Researcher: The target is ubiquinone oxidoreductase: MKLKVFNIELDGIDKCGKDSVRPYVFYLEPGKYLCRARGLISQIAYAKLYKRNIEWDGADYAKNTLFVLLEVNKHDWEIRCKLTNEPNTGFTYEEMTQAFKLALYELKERFDVPENHILVFNTSEYTPYAIADEIKTHLEYLNNQN

The starting design is an 89-residue minibinder: NNFGGNVTMSDIMQVLSQLDNLKEYGLKVIEKYLREFLKDRMGFTDDIIDKVIKLSMDDEYEEMLKYIAEQAGMKLTEDDLYNLLDIVQ

Here is the predicted structure of the unmutated complex.
């Protein structure tokens, strides 16, 4: 196995910027990393919103994964939703944001995810390129420890 | 966590990530790695792999997830299925 941490999950509420960041992460070093929009943090968050259980143990999965939570300011979120006319999940900005914050805490507690496998960025404050560049730097750090 | 054997939810999550890469790039080398993973980790034949890829490309995610689970001999709880559906596009 060439890399210990080879998987990247970009999570956050709808319109947080996952689709804007993901292409830049893909082009960091093409073919080196797996990157998807929505993963385990989203599973936990939506399970909380829909009152479902998470039945599996993600600890082994988390060892190879960098978790990136993307945040967005409410005003920017409202603008982005208006521009795209996206379907409503039936939850408010506050409900979704709280569910994802709680999911991050549960990720740490339930799946024993180390703090250095978690990054948080606000896309109202950082460009998609800047976020992807920080992700690249952090992956190099994580993989050079091993 | 409810398997007595070979295929885990971690394996499914990795398959989803590799399918996302295949949809984004469409490169033969990416497809080759996905096929090797499905063969080695899940024991899938080429015919099963072809159907998984087709269902993914057709955005038939519920059918795809049920098919993967059936072919891998896993039982997905209703919660596990819906939790996975929330993260597929």
């Amino acid at each position: 196995m060439k890399l210990k941490v080879f998987n990247i999950e970009l999570d956050g509420i709808d319109k947080c910027g996952k689709d804007s960041v993901r292409p830049y992460v893909f082009y960091l070093e093409p073919g080196k990393y797996l990157c998807r929009a929505r993963g385990l943090i989203s599973q936990i968050a939506y399970a909380k919103l829909y009152k479902r259980n998470i039945e599996w143990d993600g600890a082994d999965y988390a060892k190879n994964t960098l978790f990136v939570l993307l945040e967005v300011n409410k005003h920017d979120w409202e603008i982005r939703c208006k521009l795209t006319n996206e379907p409503n999940t039936g939850f408010t900005y506050e409900e979704m944001t709280q569910a994802f914050k709680l999911a991050l805490y549960e990720l740490k507690e339930r799946f024993d995810v180390p703090e250095n496998h978690i990054l948080v960025f606000n896309t109202s404050e950082y460009t998609p390129y800047a976020i992807a560049d920080e992700i690249k730097t952090h992956l190099e750090y994580l993989n050079n420890q091993n | 966590n409810n398997f007595g054997g070979n295929v885990t939810m971690s394996d499914i999550m990795q398959v989803l990530s590799q399918l996302d890469n295949l949809k984004e790039y469409g490169l033969k080398v990416i497809e080759k790695y996905l096929r090797e993973f499905l063969k080695d980790r899940m024991g899938f034949t080429d015919d099963i792999i072809d159907k998984v890829i087709k269902l993914s490309m057709d955005d038939e995610y519920e059918e795809m997830l049920k098919y993967i689970a059936e072919q891998a001999g896993m039982k997905l709880t209703e919660d596990d299925l819906y939790n996975l559906l929330d993260i597929v596009q």

How does it sit?

Modeller: All structures and binding changes here are computed predictions, not observations. On binder helix 1, Met9 and Met13 lie against target Trp56, while Asp20 and Glu24 form salt bridges with target Arg36 and Arg22. On helix 5, Asp79, Asn83 and Asp86 gather around target Arg52. Each candidate is compared with the reference, the best design so far.

Researcher: Take binder substitutions Asn1→Leu, Ser17→Glu and Asp80→Gln. Only Ser17 has a steady contact, with target Leu34. I claim this candidate binds better. Agree or disagree?

Modeller: Disagree; it is predicted to bind far worse, with no reliable placement. A charge beside hydrophobic target Leu34 may be unwelcome, but the three effects can't be separated.

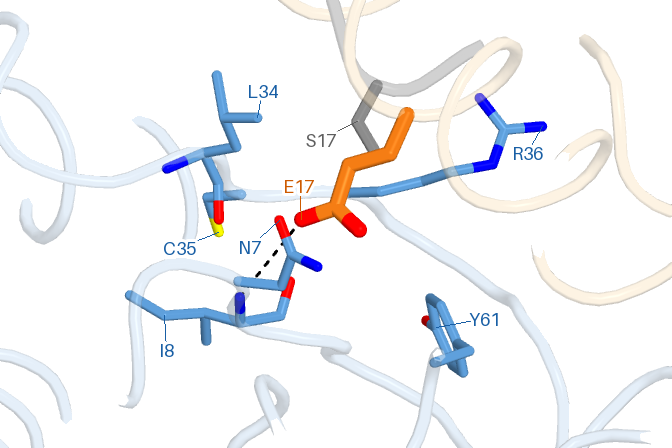
Ser17→Glu near target Leu34 and Tyr61, with the old side chain gray, the new one orange and target residues blue. In every panel, a dashed line is a polar contact in that particular model; some don't hold up in repeat predictions, and the text doesn't count them.

Researcher: Binder Asp79 and Asn83 both hydrogen-bond to the backbone of target Asn53, and Asn83 also to target Arg52. How would Asp79→Asn with Asn83→Leu change engagement?

Modeller: It sharply weakens predicted engagement, leaving no convincing complex. Leucine's side chain cannot hydrogen-bond, which may contribute.

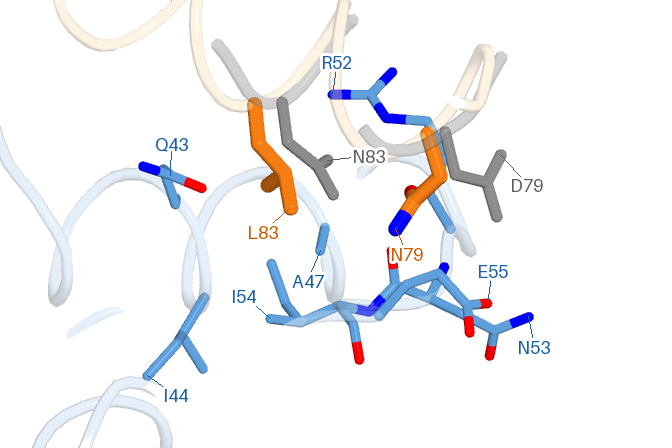
Asn83→Leu and Asp79→Asn, overlaid on the reference pose near target Arg52 and Asn53.

Researcher: Are Tyr25→His, Asn83→Asp and Gln89→Asn harmful or helpful? Tyr25 rests on target Phe26, Asn83 makes those hydrogen bonds, and Gln89 grazes target Ala37 and Arg38.

Modeller: Very harmful, by prediction, and the pose becomes uncertain. One possible cause is that aspartate cannot donate asparagine's hydrogen bond to the target backbone.

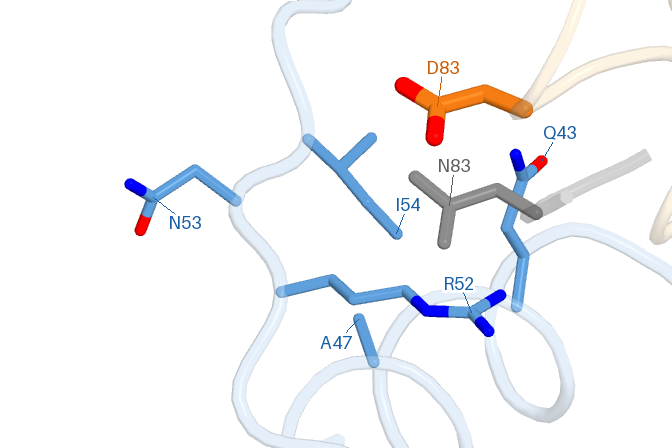
Asn83→Asp near target Gln43, Arg52 and Asn53.

Researcher: Binder Asp20 pairs with target Arg36. My claim is that Asp20→Glu makes a better binder.

Modeller: I disagree; predicted binding is about equal. Glutamate keeps the charge and the salt bridge, so its extra length apparently adds little.

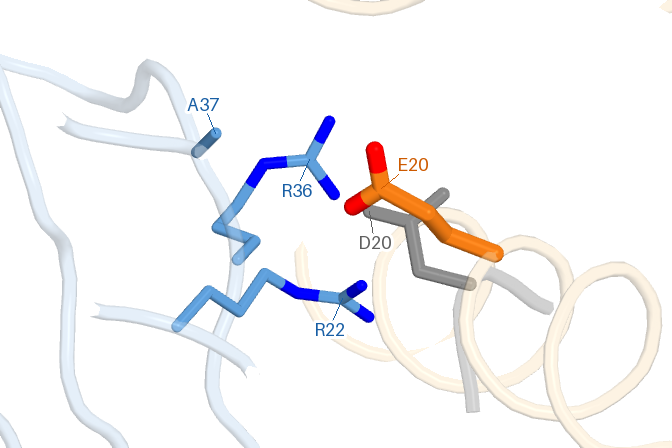
Asp20→Glu beside target Arg22 and Arg36.

Researcher: How would Met9→Leu, Leu16→Phe and Tyr82→Phe affect engagement? Met9 meets target Trp56, Leu16 brushes target Arg36, and Tyr82 leans on target Arg52.

Modeller: Computed engagement is far weaker. No dependable pose emerges, so contacts can't tell us which substitution is responsible.

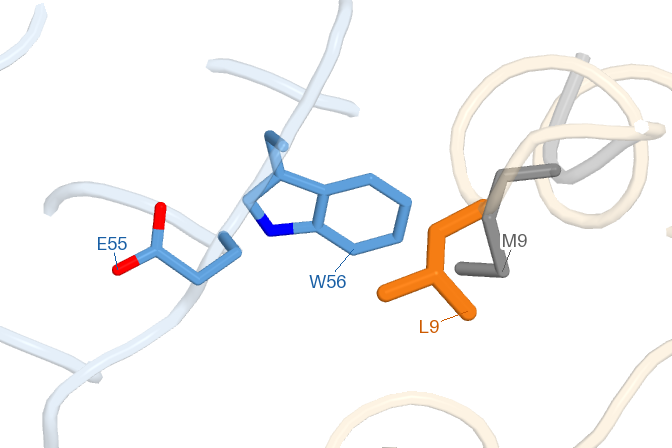
Met9→Leu beside target Glu55 and Trp56.

Researcher: Binder Asp86 touches target Tyr46 and forms a salt bridge with target Arg52. Does Asp86→Pro harm or help?

Modeller: It greatly harms the modelled complex, which has no clear arrangement. Proline lacks the backbone amide hydrogen that helices rely on and probably distorts helix 5.

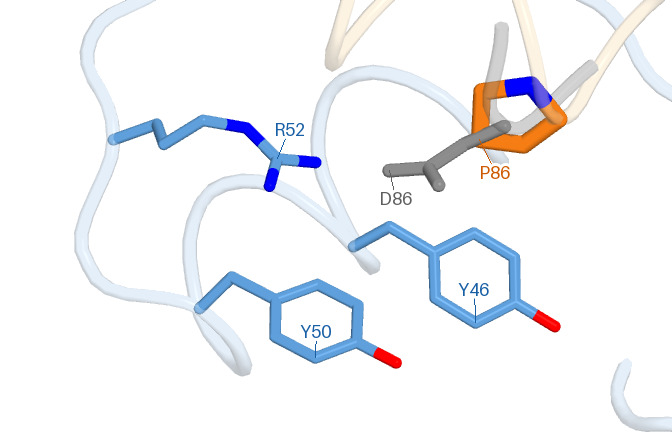
Asp86→Pro, overlaid on the reference pose near target Tyr46 and Arg52.

Researcher: Consider Ser17→Gln with Val88→Leu. Ser17 touches target Leu34; Val88 has no steady partner. I say this binds better. Agree?

Modeller: Agreed, it is predicted to bind better and becomes the reference. Gln17 hydrogen-bonds to target Tyr61 and the backbone of target Ile8, while Leu88 only skims target Arg36. The longer, neutral amide plausibly reaches partners that serine cannot, though neither substitution is tested alone.

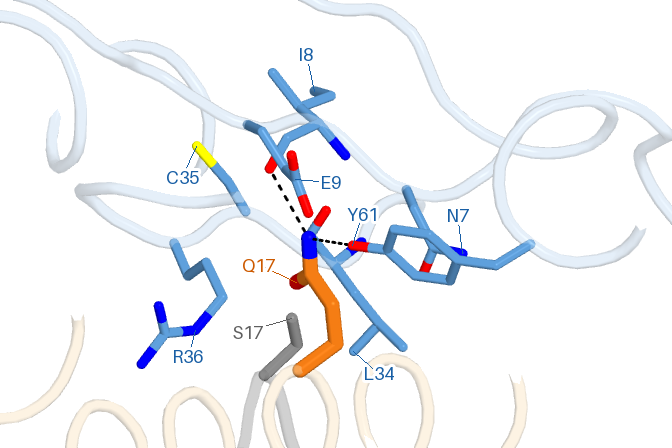
Ser17→Gln among target Asn7, Ile8, Leu34 and Tyr61.

Researcher: What would Gln17→Pro, Leu27→Asp and Leu84→Gln do to engagement? Gln17 makes those bonds, Leu27 sits on target Phe26, and Leu84 grazes target Gln43.

Modeller: They are expected to weaken it severely, and the binder can't be placed reliably. Proline removes the side-chain amide and may bend helix 1; losing two hydrophobic leucines could add to that.

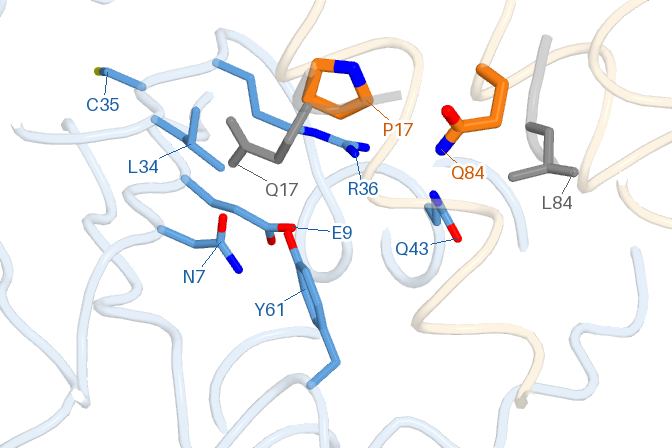
Gln17→Pro and Leu84→Gln with target Leu34, Gln43 and Tyr61.

Researcher: Binder Gly4 lies in a loop with no lasting target contact. Is Gly4→Ser harmful or helpful?

Modeller: Very harmful in the prediction, with no trustworthy pose. Contacts don't explain it; perhaps the loop needs glycine's backbone freedom.

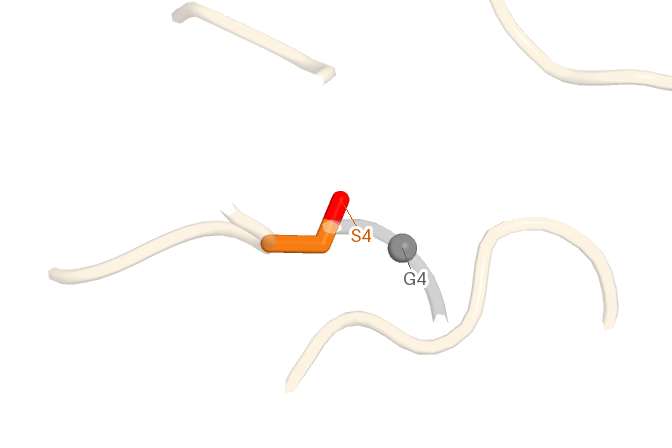
Gly4→Ser, with no target residue close enough to draw.

Researcher: Take Gln18→Tyr, Glu24→Met and Asp80→Gln. Gln18 brushes target Leu34, Glu24 pairs with target Arg22, and Asp80 has no steady partner. A better binder: agree or disagree?

Modeller: Agree; predicted binding improves, and all three enter the reference. Tyr18 rests on target Leu34, Met24 lies along target Arg22 without the salt bridge, and Gln80 reaches target Ile54. Binder Ser10 also gains a backbone hydrogen bond with target Asp57. Added packing may outweigh the lost charge pair, but the credit belongs to the set.

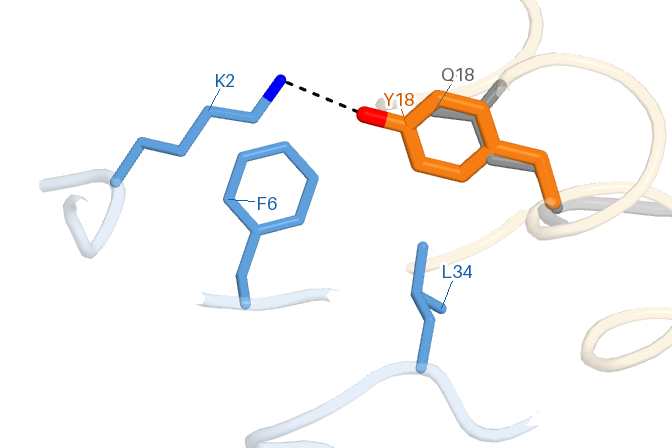
Gln18→Tyr near target Phe6 and Leu34.

Researcher: Binder Ile87 nestles against target Arg38, Ser42, Gln43 and Tyr46, its backbone bonding to target Arg36. How would Ile87→Met change engagement?

Modeller: It leaves computed engagement about unchanged. Methionine touches target Arg38, Gly39 and Gln43 without that bond, suggesting some tolerance for another hydrophobic shape. Ile87 stays.

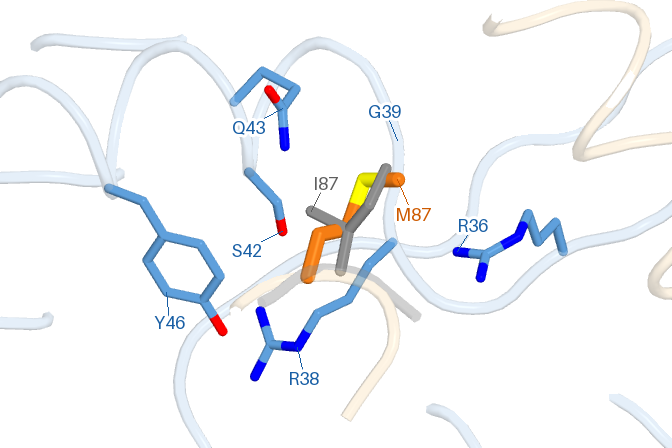
Ile87→Met among target Arg38, Gly39 and Gln43.

Researcher: Do Ser10→Lys and Asp79→Gln help or harm? Ser10 hydrogen-bonds along the target backbone from Asp57 to Tyr61, and Asp79 to that of target Asn53.

Modeller: They harm the predicted complex. Gln79 keeps its bond, but Lys10 trades serine's network for a salt bridge with target Asp60. A small hydroxyl probably fits this target loop better.

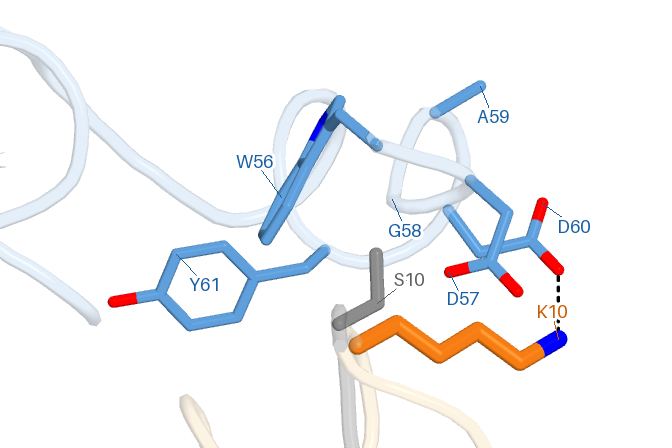
Ser10→Lys beside the target stretch from Trp56 to Tyr61.

Researcher: Binder Ile30, on helix 2, contacts target Leu34. Would you agree that Ile30→Leu binds better?

Modeller: No, it's predicted to be about equal. Leucine scarcely reaches target Leu34, so this contact seems to matter little.

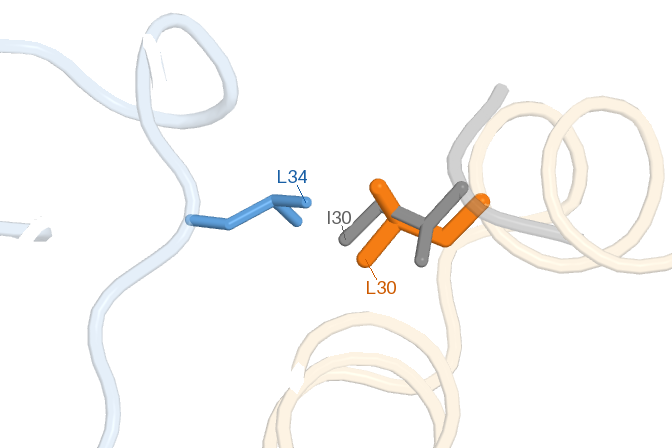
Ile30→Leu beside target Leu34.

Researcher: Binder Asp20 now pairs with target Arg22, and Asp79 contacts target Arg52, Asn53 and Ile54. How does engagement respond to Asp20→Ala with Asp79→Gln?

Modeller: Modelled engagement falls steeply, and no pose is convincing. Removing the acid beside target Arg22 and Arg36 is a plausible cause, although Gln79 may contribute.

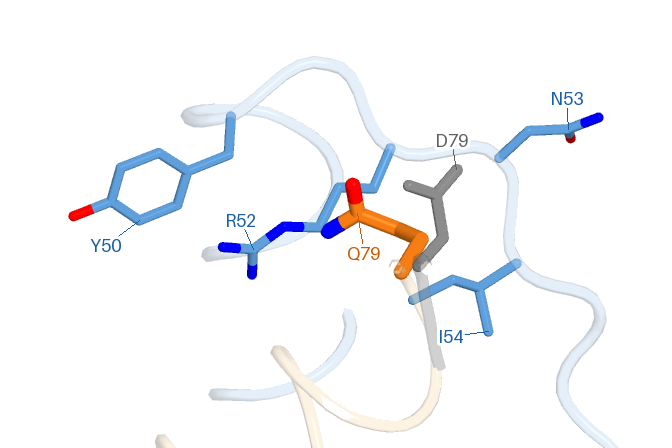
Asp79→Gln, overlaid on the reference pose near target Arg52, Asn53 and Ile54.

Researcher: Are Gln17→His and Leu27→Glu harmful or helpful? Gln17 bonds to target Ile8 and Tyr61; Leu27 lightly touches target Phe26 and Gly31.

Modeller: Harmful, as computed. His17 bonds to target Glu9, Tyr61 and the Leu34 backbone but no longer to Ile8, while Glu27 has no steady contact. Either the lost bond or the new charge could be responsible.

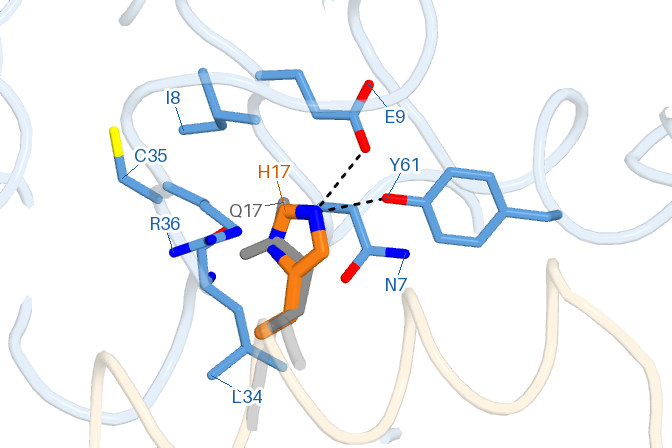
Gln17→His among target Ile8, Glu9, Leu34 and Tyr61.

Researcher: Gln17 remains, then, with those bonds, and binder Leu84 rests on target Gln43. I claim Gln17→Tyr with Leu84→Tyr binds better.

Modeller: I disagree; expected binding is about equal. Tyr17 lies against target Asn7, Leu34, Arg36 and Tyr61 and bonds to target Glu9, perhaps compensating for glutamine's bonds. Tyr84 keeps leucine's contact. Neither is retained.

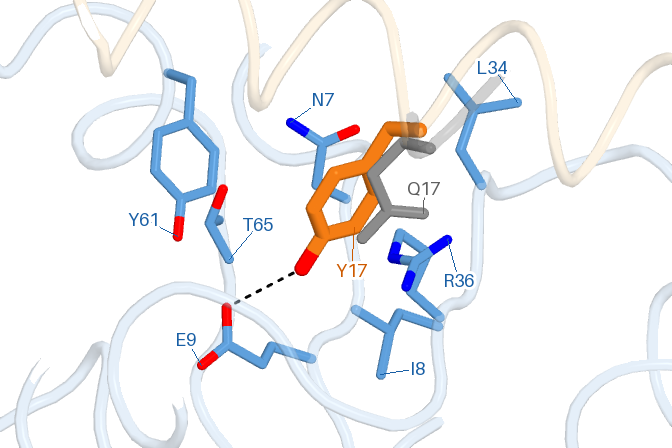
Gln17→Tyr among target Asn7, Glu9, Arg36 and Tyr61.

Researcher: Binder Tyr82 now only grazes target Arg52. How would Tyr82→Phe alone change engagement?

Modeller: It strengthens predicted engagement and joins the reference. Phe82 settles against target Arg52, perhaps because the ring fits closer without its hydroxyl. Elsewhere, binder Met9 gains a backbone bond with target Asp57, and binder Met13 regains target Trp56. The earlier loss with this substitution therefore probably involves its companions, Met9→Leu or Leu16→Phe.

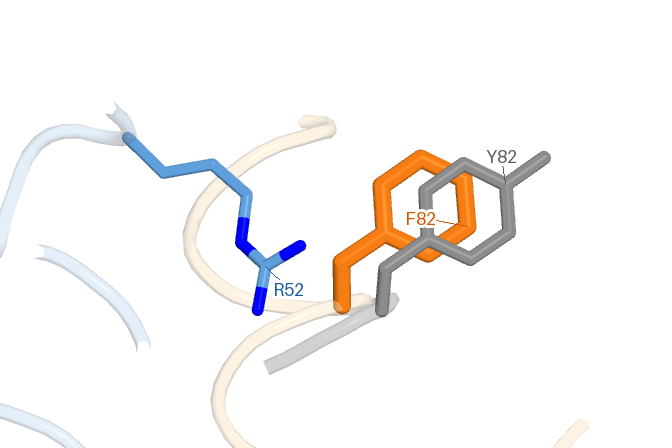
Tyr82→Phe beside target Arg52.

Researcher: Is Ile30→Leu with Asp86→Met harmful or helpful? Ile30 touches target Leu34, and Asp86 still meets target Tyr46 and pairs with target Arg52.

Modeller: Neither; the prediction is roughly neutral, so the reference stands. Leu30 hardly meets target Leu34, and Met86 lies against target Tyr46 and Tyr50. Binder Asp79 takes over the salt bridge, which may offset the loss.

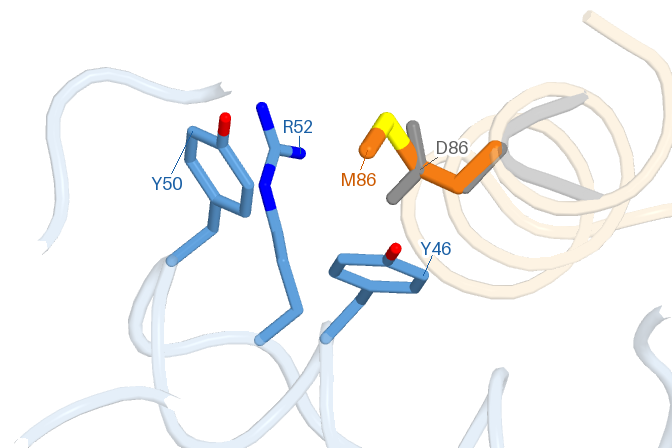
Asp86→Met near target Tyr46, Tyr50 and Arg52.

Researcher: Which design is best overall?

Modeller: The one carrying Ser17→Gln, Gln18→Tyr, Glu24→Met, Asp80→Gln, Tyr82→Phe and Val88→Leu. It has a confidently modelled interface and is predicted to bind far better than the start: NNFGGNVTMSDIMQVLQYLDNLKMYGLKVIEKYLREFLKDRMGFTDDIIDKVIKLSMDDEYEEMLKYIAEQAGMKLTEDQLFNLLDILQ

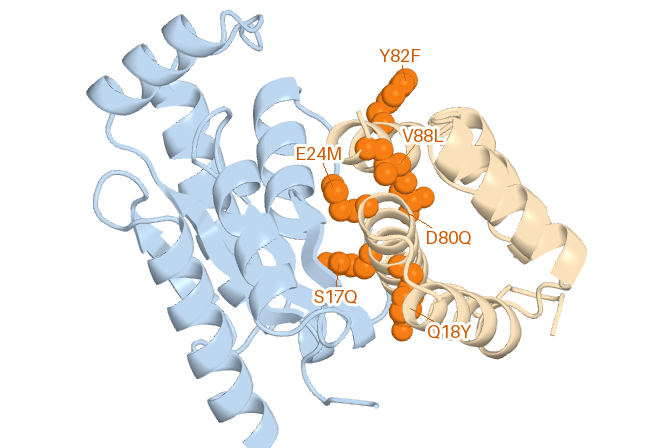
The whole final complex, target pale blue and binder pale orange, with side chains that differ from the start as orange spheres.

Researcher: What does this target want from a binder?

Modeller: The predictions favor two helices combining hydrogen bonds to the target backbone with close packing. On binder helix 1, that means a small serine at 10 for the target loop around Asp57, methionines at 9 and 13 against target Trp56, and glutamine at 17 for target Ile8 and Tyr61, with tyrosine a possible alternative. Position 20 suits either acid, facing the target's arginines. Binder Tyr18, Met24 and Gln80 are favored as a group.

On helix 5, they favor Asp79 and Asn83 bonding to the backbone of target Asn53, phenylalanine at 82 against target Arg52, and a hydrophobic side chain at 87. Position 86 accepts aspartate or methionine.

They argue against proline in these helices and serine in place of binder Gly4. Less certainly, because those substitutions come in combinations, they also discourage lysine at 10, glutamate or histidine at 17, acids at 27, removing the charge at 20, and replacing Asp79 or Asn83.